The target is an alphaproteobacterial general stress protein with an FMN-binding split barrel domain.

Target sequence: MESHVRERFWKAFAASPFIMMRLESAHGHAEPMTALLDKEAHHAVWFVCKRDNRIGAGGRAMGQVMTKGHDVFACIAGTLVEETDPAVRDRHWTNHVEAWFPNGKHDPSIVMLRFEIDDAEVWTSDVGITGLFKLATGGTIDPSRTGEHEVGAV

Starting minibinder: GRIVEAYMKDREGKVASEIYPEEYLIKNFGSKENVEDFVDRQRMMRAFFMYMRQNGVDLRDPEAVGKYFQKFVKKFPSAEDFFASQ

The two are predicted to dock like this:
Amino acid sequence: MESHVRERFWKAFAASPFIMMRLESAHGHAEPMTALLDKEAHHAVWFVCKRDNRIGAGGRAMGQVMTKGHDVFACIAGTLVEETDPAVRDRHWTNHVEAWFPNGKHDPSIVMLRFEIDDAEVWTSDVGITGLFKLATGGTIDPSRTGEHEVGAV
Amino acid sequence: GRIVEAYMKDREGKVASEIYPEEYLIKNFGSKENVEDFVDRQRMMRAFFMYMRQNGVDLRDPEAVGKYFQKFVKKFPSAEDFFASQ
Repeated sequence: MESHVRERFWKAFAASPFIMMRLESAHGHAEPMTALLDKEAHHAVWFVCKRDNRIGAGGRAMGQVMTKGHDVFACIAGTLVEETDPAVRDRHWTNHVEAWFPNGKHDPSIVMLRFEIDDAEVWTSDVGITGLFKLATGGTIDPSRTGEHEVGAV
Repeated sequence: GRIVEAYMKDREGKVASEIYPEEYLIKNFGSKENVEDFVDRQRMMRAFFMYMRQNGVDLRDPEAVGKYFQKFVKKFPSAEDFFASQ
């Protein structure tokens, strides 16, 4: 684990994975989404929606999370791309998803999107730190700077 | 920083219950209880952004955002406490 804040975010988010999503190119309100998680991948989350949903076209996107208990706040940036790997699609086609889309995963009006996370800003309210860290595991994260934004600890 | 700024370009910041029917949200989140919890979180986010704007917080400064997040949560245990103070 690269930082306490990162681990805390993912634990809290996995327990209640509700997020407001919007495309960077879009005007107007964000879309309320349930994120589908892969425990082994903290670089991505998945969504299933209609292609005409306000995020359905994909592209650069942002998510915003306030965790249950109001103690972690996050803003996440990345790219929404269509998930085409059948094994990945099958793994994320849960009973919850099936209840939403009874015509099944081959319904042409449905898209599964992979949100490839490349940057995040995460804050906690109770540790007295102003924390910024990168969520990307293969990206531009500088390990010497992750969790270093605990300022004022003199 | 830039992510917070980019997200906030829509000044109204509507919460899900102001946009979507309750039945849609219950289906999306699994229960009325989960919807109420999510809307509460959204109201808290809206309140926090208003608080930062009122205090002239530079959203590009992650340390300032975090400092004011801590102050905000201490001062306003709920979104209702914040909105009542407005």

All structures and binding outcomes here are computed predictions, and none has been measured.

## Round 1

Q: In the starting binder, our first parent sequence, R41 hydrogen-bonds to target S16 and the M66 backbone, while M44 rests on target H70. What do R41Q and M44R do?

A: They are predicted to diminish binding, so neither is kept. Q41 holds S16 but loses the M66 hydrogen bond, and R44 hydrogen-bonds to H70. Either substitution could be responsible.

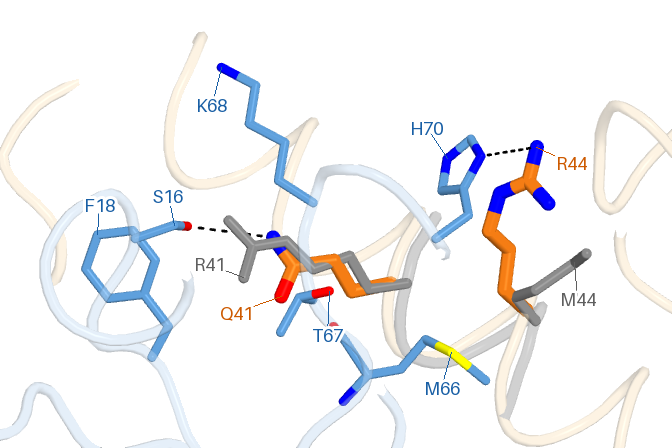
R41Q and M44R near target S16, M66 and H70, with old side chains gray, new ones orange and target residues blue. Dashes in these pictures mark polar contacts in a single prediction; only those that persist from model to model count as bonds in the text.

## Round 2

Q: Binder N34 touches target F18, D37 touches target K68, and R41 bonds to target S16 and M66. What about N34S, D37E and R41Q?

A: Predicted binding is about level, and the parent stays. S34 still meets F18, the longer E37 reaches S16 and forms a salt bridge with K68, and Q41 bonds to both of arginine's partners. Position 41 apparently can do without a positive charge.

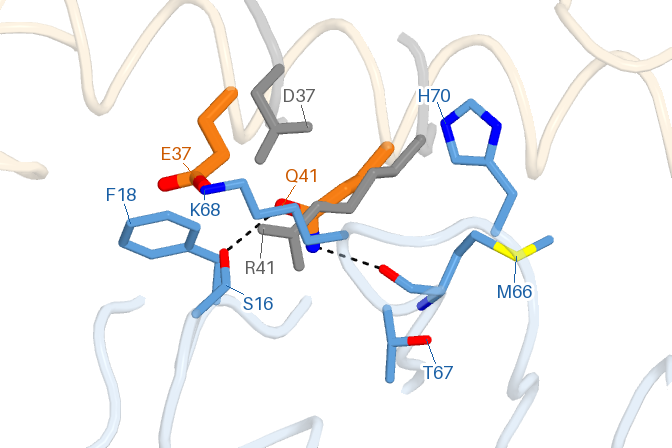
R41Q and D37E beside target S16, M66 and K68.

## Round 3

Q: Binder D37 lies against target K68, and F48 against target F73. How do D37T and F48Y fare?

A: The modelled interaction hardly changes, and neither is adopted. T37 only grazes K68, while Y48 keeps a ring on F73. The aspartate's contact probably contributes little.

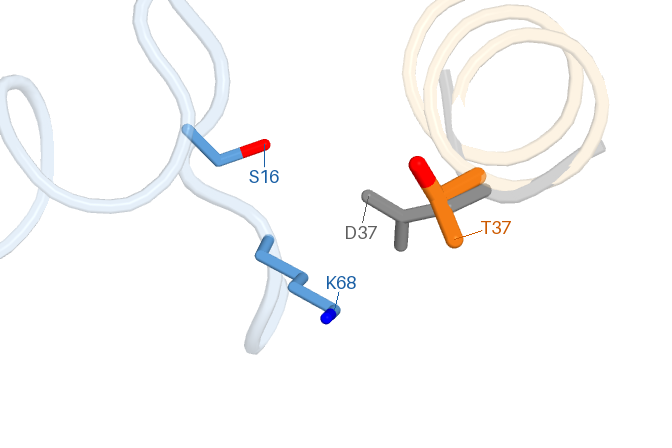
D37T with target S16 and K68.

## Round 4

Q: Binder I3, in the first strand, covers target C75 to A77 and D119 to E121, while D37 meets target K68. What follows from I3V and D37E?

A: The prediction is roughly a tie, leaving the parent in place. V3 sits on target F73 and W123, with a backbone hydrogen bond to E121, and E37 stays on K68. The strand seems able to trade one set of contacts for another.

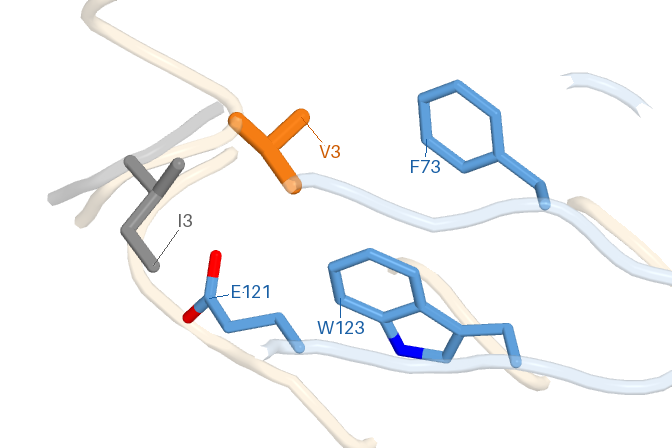
I3V near target F73, E121 and W123, with the old binder overlaid on the new pose.

## Round 5

Q: Binder R41 bonds to target S16 and M66, and F49, also in the second helix, presses on target Q64 and F73. What happens with R41K and F49M?

A: This design is expected to be a much weaker binder and is dropped. K41 keeps S16 but leaves M66, and M49 keeps F73 but leaves Q64. Losing the rigid ring, the arginine's reach or both may loosen the helix.

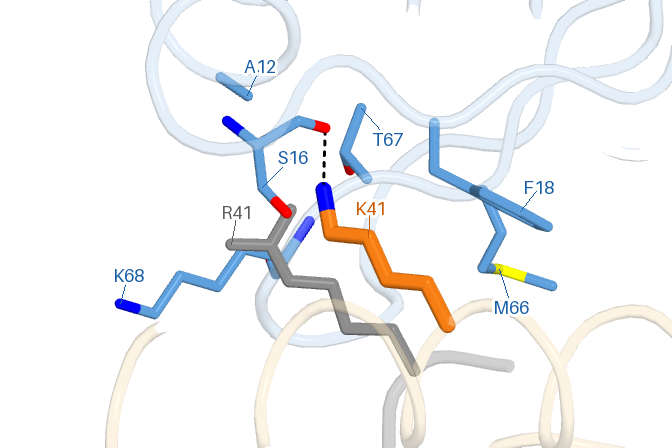
R41K near target S16, F18 and M66, with the old binder overlaid on the new pose.

## Round 6

Q: Binder V4 contacts target C75 and W123 and makes a backbone hydrogen bond to E121, while N34 touches target F18. What do V4A and N34A bring?

A: The pair underperforms in silico, so the parent stands. A34 still touches F18, but A4 has no lasting target contact. Alanine, smaller and less suited to strands than valine, may anchor this segment poorly, though the pairing leaves that uncertain.

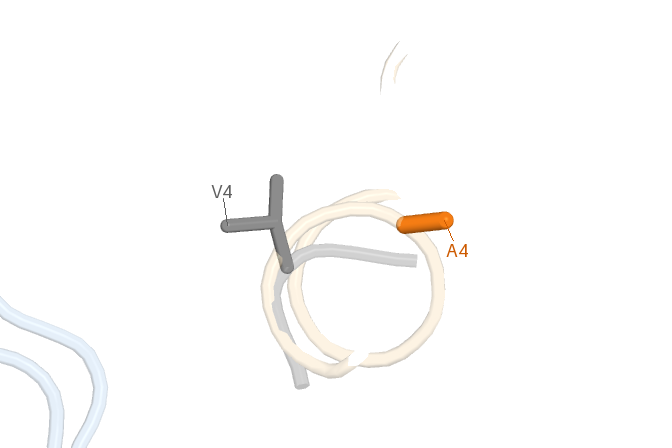
V4A with the old binder overlaid on the new pose and no target residue near enough to draw.

## Round 7

Q: Binder L25 grazes target P32, M45 lies across target Q64, M66 and F73, and P62 meets target W123 and L132. What about L25V, M45Y and P62V?

A: The modelled interaction gets far weaker, and all are discarded. The binder shifts: V25 loses touch, V62 rests on target W123 and T130, and Y45 gives up M66 and F73 for target M20 and a hydrogen bond to Q64. Tyrosine may be too bulky here, but its effect is not isolated.

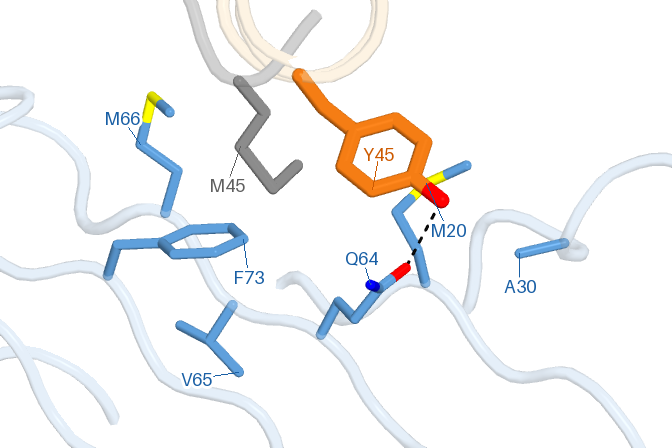
M45Y among target M20, Q64, M66 and F73.

## Round 8

Q: Binder R41 bonds to target S16 and M66, and M45 spans target Q64, M66 and F73. How do R41H and M45E compare?

A: Predicted binding stays about the same, as does the parent. H41 retains the M66 backbone bond, while E45 hydrogen-bonds to Q64 and still touches F73. Position 45 evidently tolerates a flexible polar side chain.

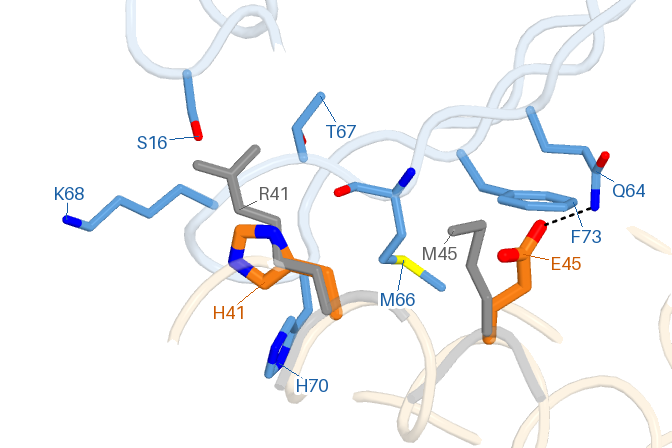
R41H and M45E near target Q64, M66 and F73.

## Round 9

Q: Binder D40 hydrogen-bonds to target H70, and R41 to target S16 and M66. What comes of D40E and R41Q?

A: The prediction shows no real difference, and neither is retained. Both residues stay against the target but lose their hydrogen bonds. Those bonds may be dispensable, or a new salt bridge from binder D37 to target K68 may compensate.

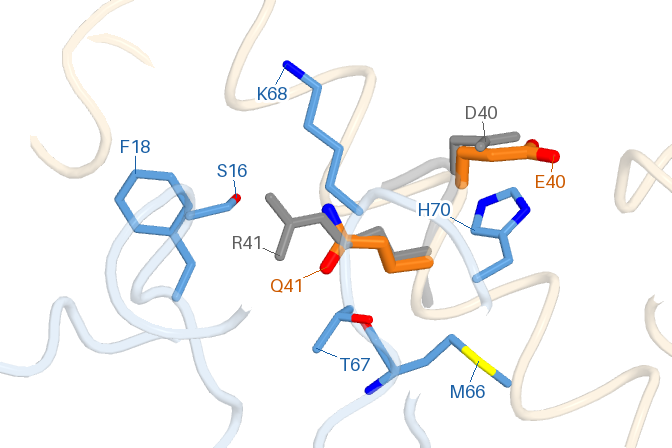
R41Q and D40E beside target S16, M66 and H70.

## Round 10

Q: Binder M44 touches target H70, F49 touches target Q64 and F73, and Q70 touches target S125. What do M44E, F49L and Q70L do?

A: They come out far behind in the prediction and are dropped. E44 hydrogen-bonds to H70 and L70 adds target G128, but L49 loses steady contact. Together with round 5, this suggests that position 49 needs its ring, although a charge at 44 also featured in round 1's setback.

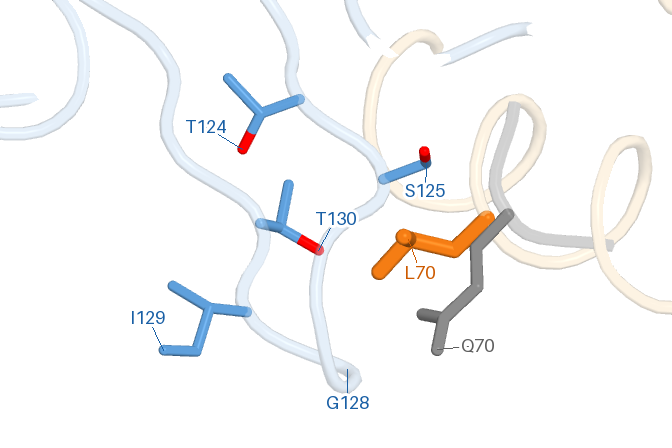
Q70L near target S125 and G128.

## Round 11

Q: Binder R2 forms a salt bridge with target D119, N28 bonds to target P32, T34 and H96, and V73 touches target S125. What about R2Y, N28D and V73A?

A: Expected binding is essentially unchanged, so the parent remains. Y2 hydrogen-bonds to D119, D28 loses the P32 bond, and A73 just brushes S125. None of the lost interactions looks essential.

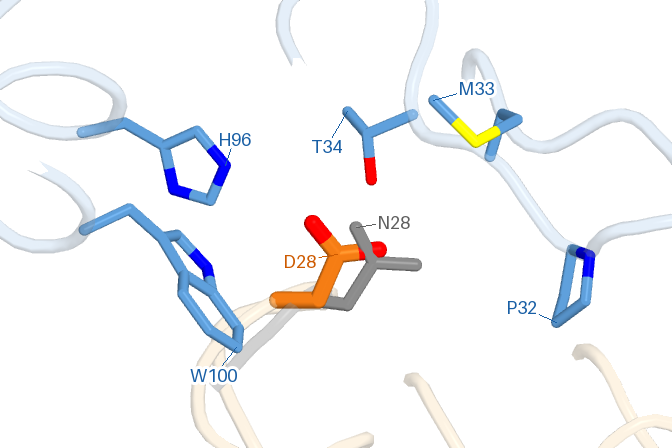
N28D near target P32, T34, H96 and W100.

## Round 12

Q: Binder F29, in the first helix, sits on target F18 and P32, and D37 on target K68. How do F29L and D37E fare?

A: They are predicted to boost binding, and this design becomes the parent sequence. L29 contacts target F18 and M33, and E37 adds a hydrogen bond to target S16. Earlier designs with D37E only tied, so leucine's fit in this hydrophobic patch may matter, alone or with the glutamate.

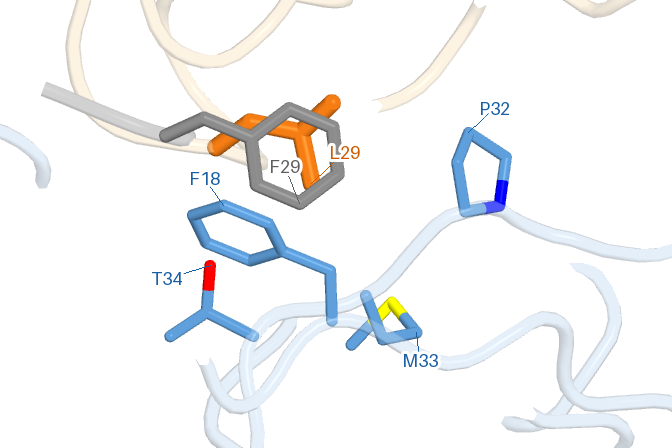
F29L beside target F18, P32 and M33.

## Round 13

Q: Binder K9 lies against the similarly charged target R22, and N28 now bonds to target E31, P32 and T34. What follows from K9L and N28Y?

A: The modelled interaction is about as strong as before, and the parent is unchanged. The binder repositions, with the L9 backbone bonding to target Q64 and Y28 resting on target M33 and C49. Lost contacts, including binder R2's salt bridge, may offset these gains and the relief of repulsion.

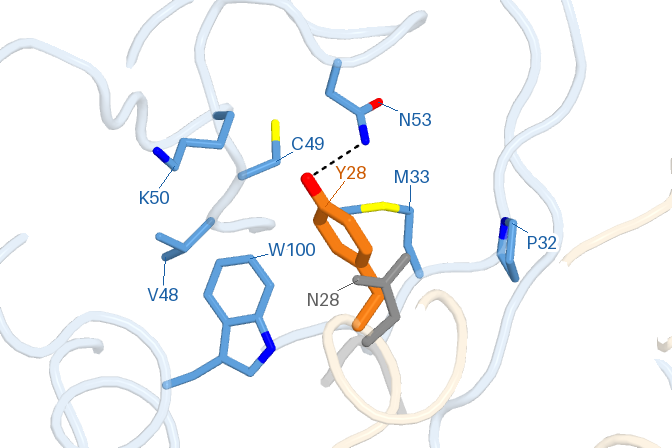
N28Y near target M33, C49 and N53.

## Round 14

Q: Binder K9 meets target R22, N28 meets target E31, P32 and T34, and A16 skims target P32. What if K9L and N28Y are joined by A16Y?

A: The trio outperforms in silico and becomes the parent sequence. The pose moves again, with L9 and Y28 finding the same partners as in round 13. Y16 lies on target G28 and hydrogen-bonds to its backbone and to R22. A16Y alone separates the two designs, so it supplies the gain in this setting, probably by reaching surface that alanine cannot.

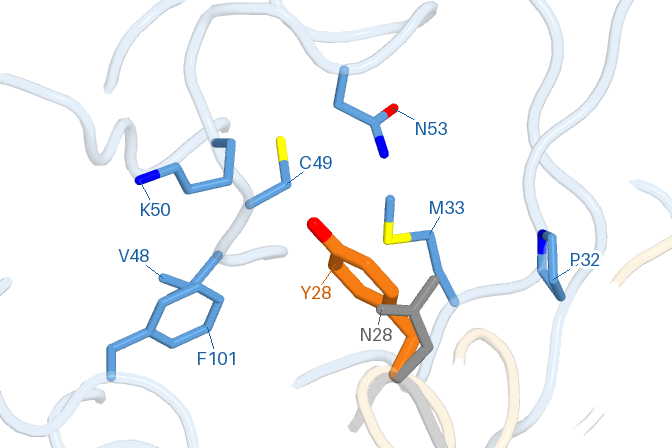
N28Y among target M33, C49, N53 and F101.

## Round 15

Q: Binder M8 contacts target M20, A30 and Q64, R11 forms a salt bridge with target E24, and Y16 bonds to target R22 and G28. What do M8N, R11Q and Y16F do?

A: A weaker binder is expected, and the parent is retained. The pose changes, N8 and Q11 lose steady contact, and F16 moves to target M20 and P32. The strand's backbone bonds to Q64 also vanish, suggesting lost anchoring that cannot be assigned to one substitution.

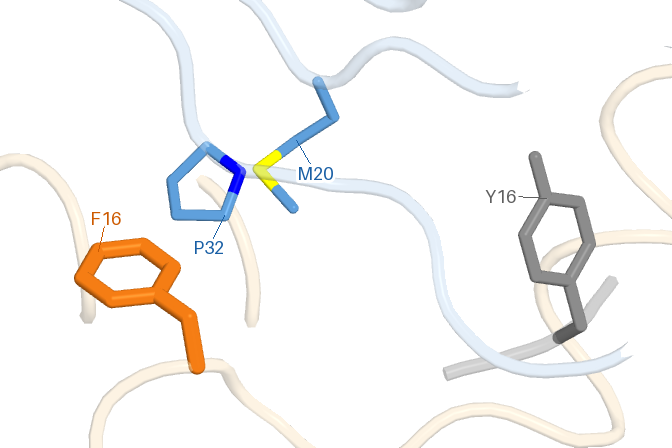
Y16F near target M20 and P32, with the old binder overlaid on the new pose.

## Round 16

Q: Binder K27 lies on target W100 and F101, D40 bonds to target H70, and K67 has no regular partner. What about K27G, D40S and K67L?

A: They roughly match the parent in the prediction and are not adopted. G27 scarcely reaches W100, S40 preserves the H70 bond, and L67 remains uninvolved. Lysine's contact with the aromatic pair seems expendable.

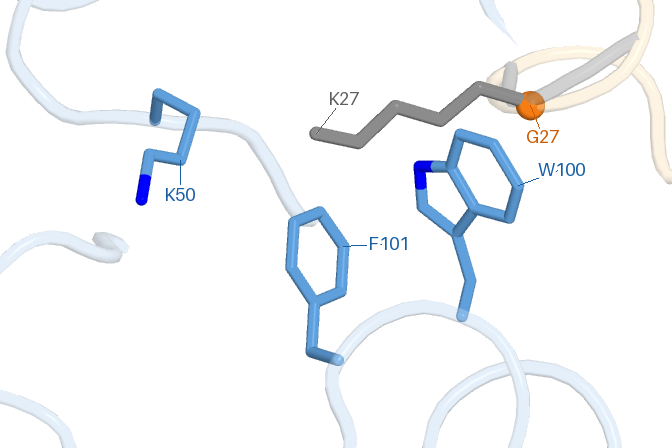
K27G near target W100 and F101.

## Round 17

Q: Binder N34 touches target F18, while F69 in the third helix covers target M66, D71 to F73 and W123 to S125. How do N34T and F69M compare?

A: Predicted binding barely moves, so the parent holds. T34 stays on F18, and M69 keeps F73 and W123 to S125. A flexible hydrophobic chain apparently covers enough of this patch.

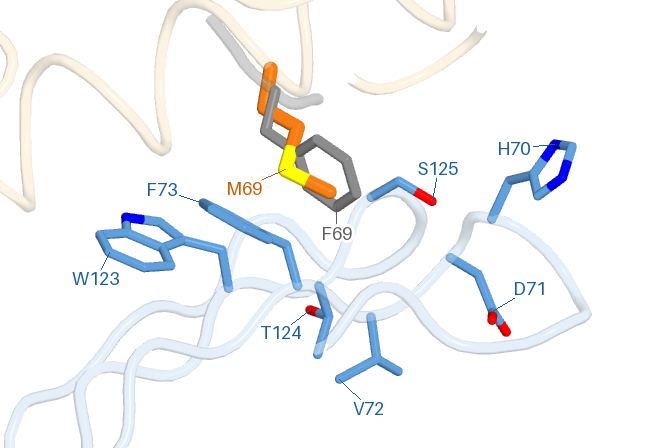
F69M against target F73, W123, T124 and S125.

## Round 18

Q: Binder Y24 hydrogen-bonds to target E31 and N53, and R41 to target S16 and M66. What happens with Y24R and R41Q?

A: The modelled interaction gets stronger, and both are kept. R24 forms a salt bridge with E31 despite nearby target R54, and Q41 preserves the S16 and M66 bonds. R41Q accompanied no earlier gain, making the new charge pair the likelier cause, though it is not tested alone. Binder Y16 loses its hydrogen bonds, so its value may lie more in packing.

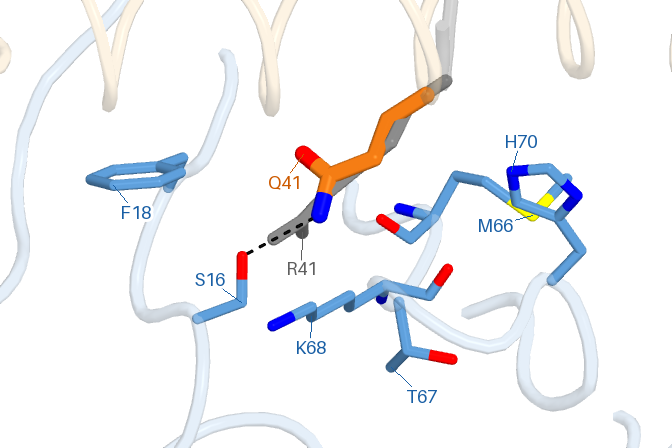
R41Q beside target S16, M66 and K68.

## What this target wants

The best design is that of round 18, carrying K9L, A16Y, Y24R, N28Y, F29L, D37E and R41Q. It is predicted to bind far more strongly than the start, with a confidently modelled interface.

Final sequence: GRIVEAYMLDREGKVYSEIYPEERLIKYLGSKENVEEFVDQQRMMRAFFMYMRQNGVDLRDPEAVGKYFQKFVKKFPSAEDFFASQ

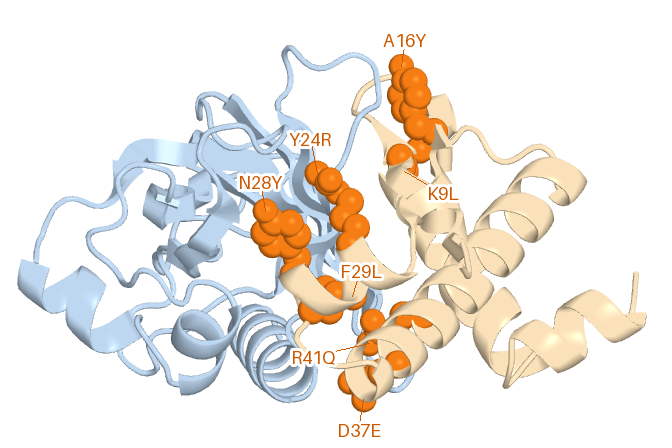
The final complex, with the target pale blue, the binder pale orange and side chains that differ from the start as orange spheres.

The predictions favor hydrophobic coverage of the target's strands: binder M8 on target M20 and Q64, Y28 and L29 around target M33, F38 on target F18 and M20, and F48 and F49 on target F73. Binder position 69 accepts phenylalanine or methionine against target W123. In the final pose, backbone bonds tie binder Y7 and L9 to target Q64, and tyrosine at 16 reaches target G28.

Around these contacts, the favored design has matched polar partners: binder R11 with target E24, R24 with target E31, E37 with target K68, and Q41 with target S16 and the M66 backbone. Binder positions 27, 34 and 40 appear tolerant.

The predictions argue against removing the ring at binder position 49, placing a charge at 44 or tyrosine at 45, shrinking V4 to alanine in the starting pose, or stripping the contacts of M8, R11 and Y16 together. Each of these warnings comes from combined substitutions, so individual blame remains uncertain.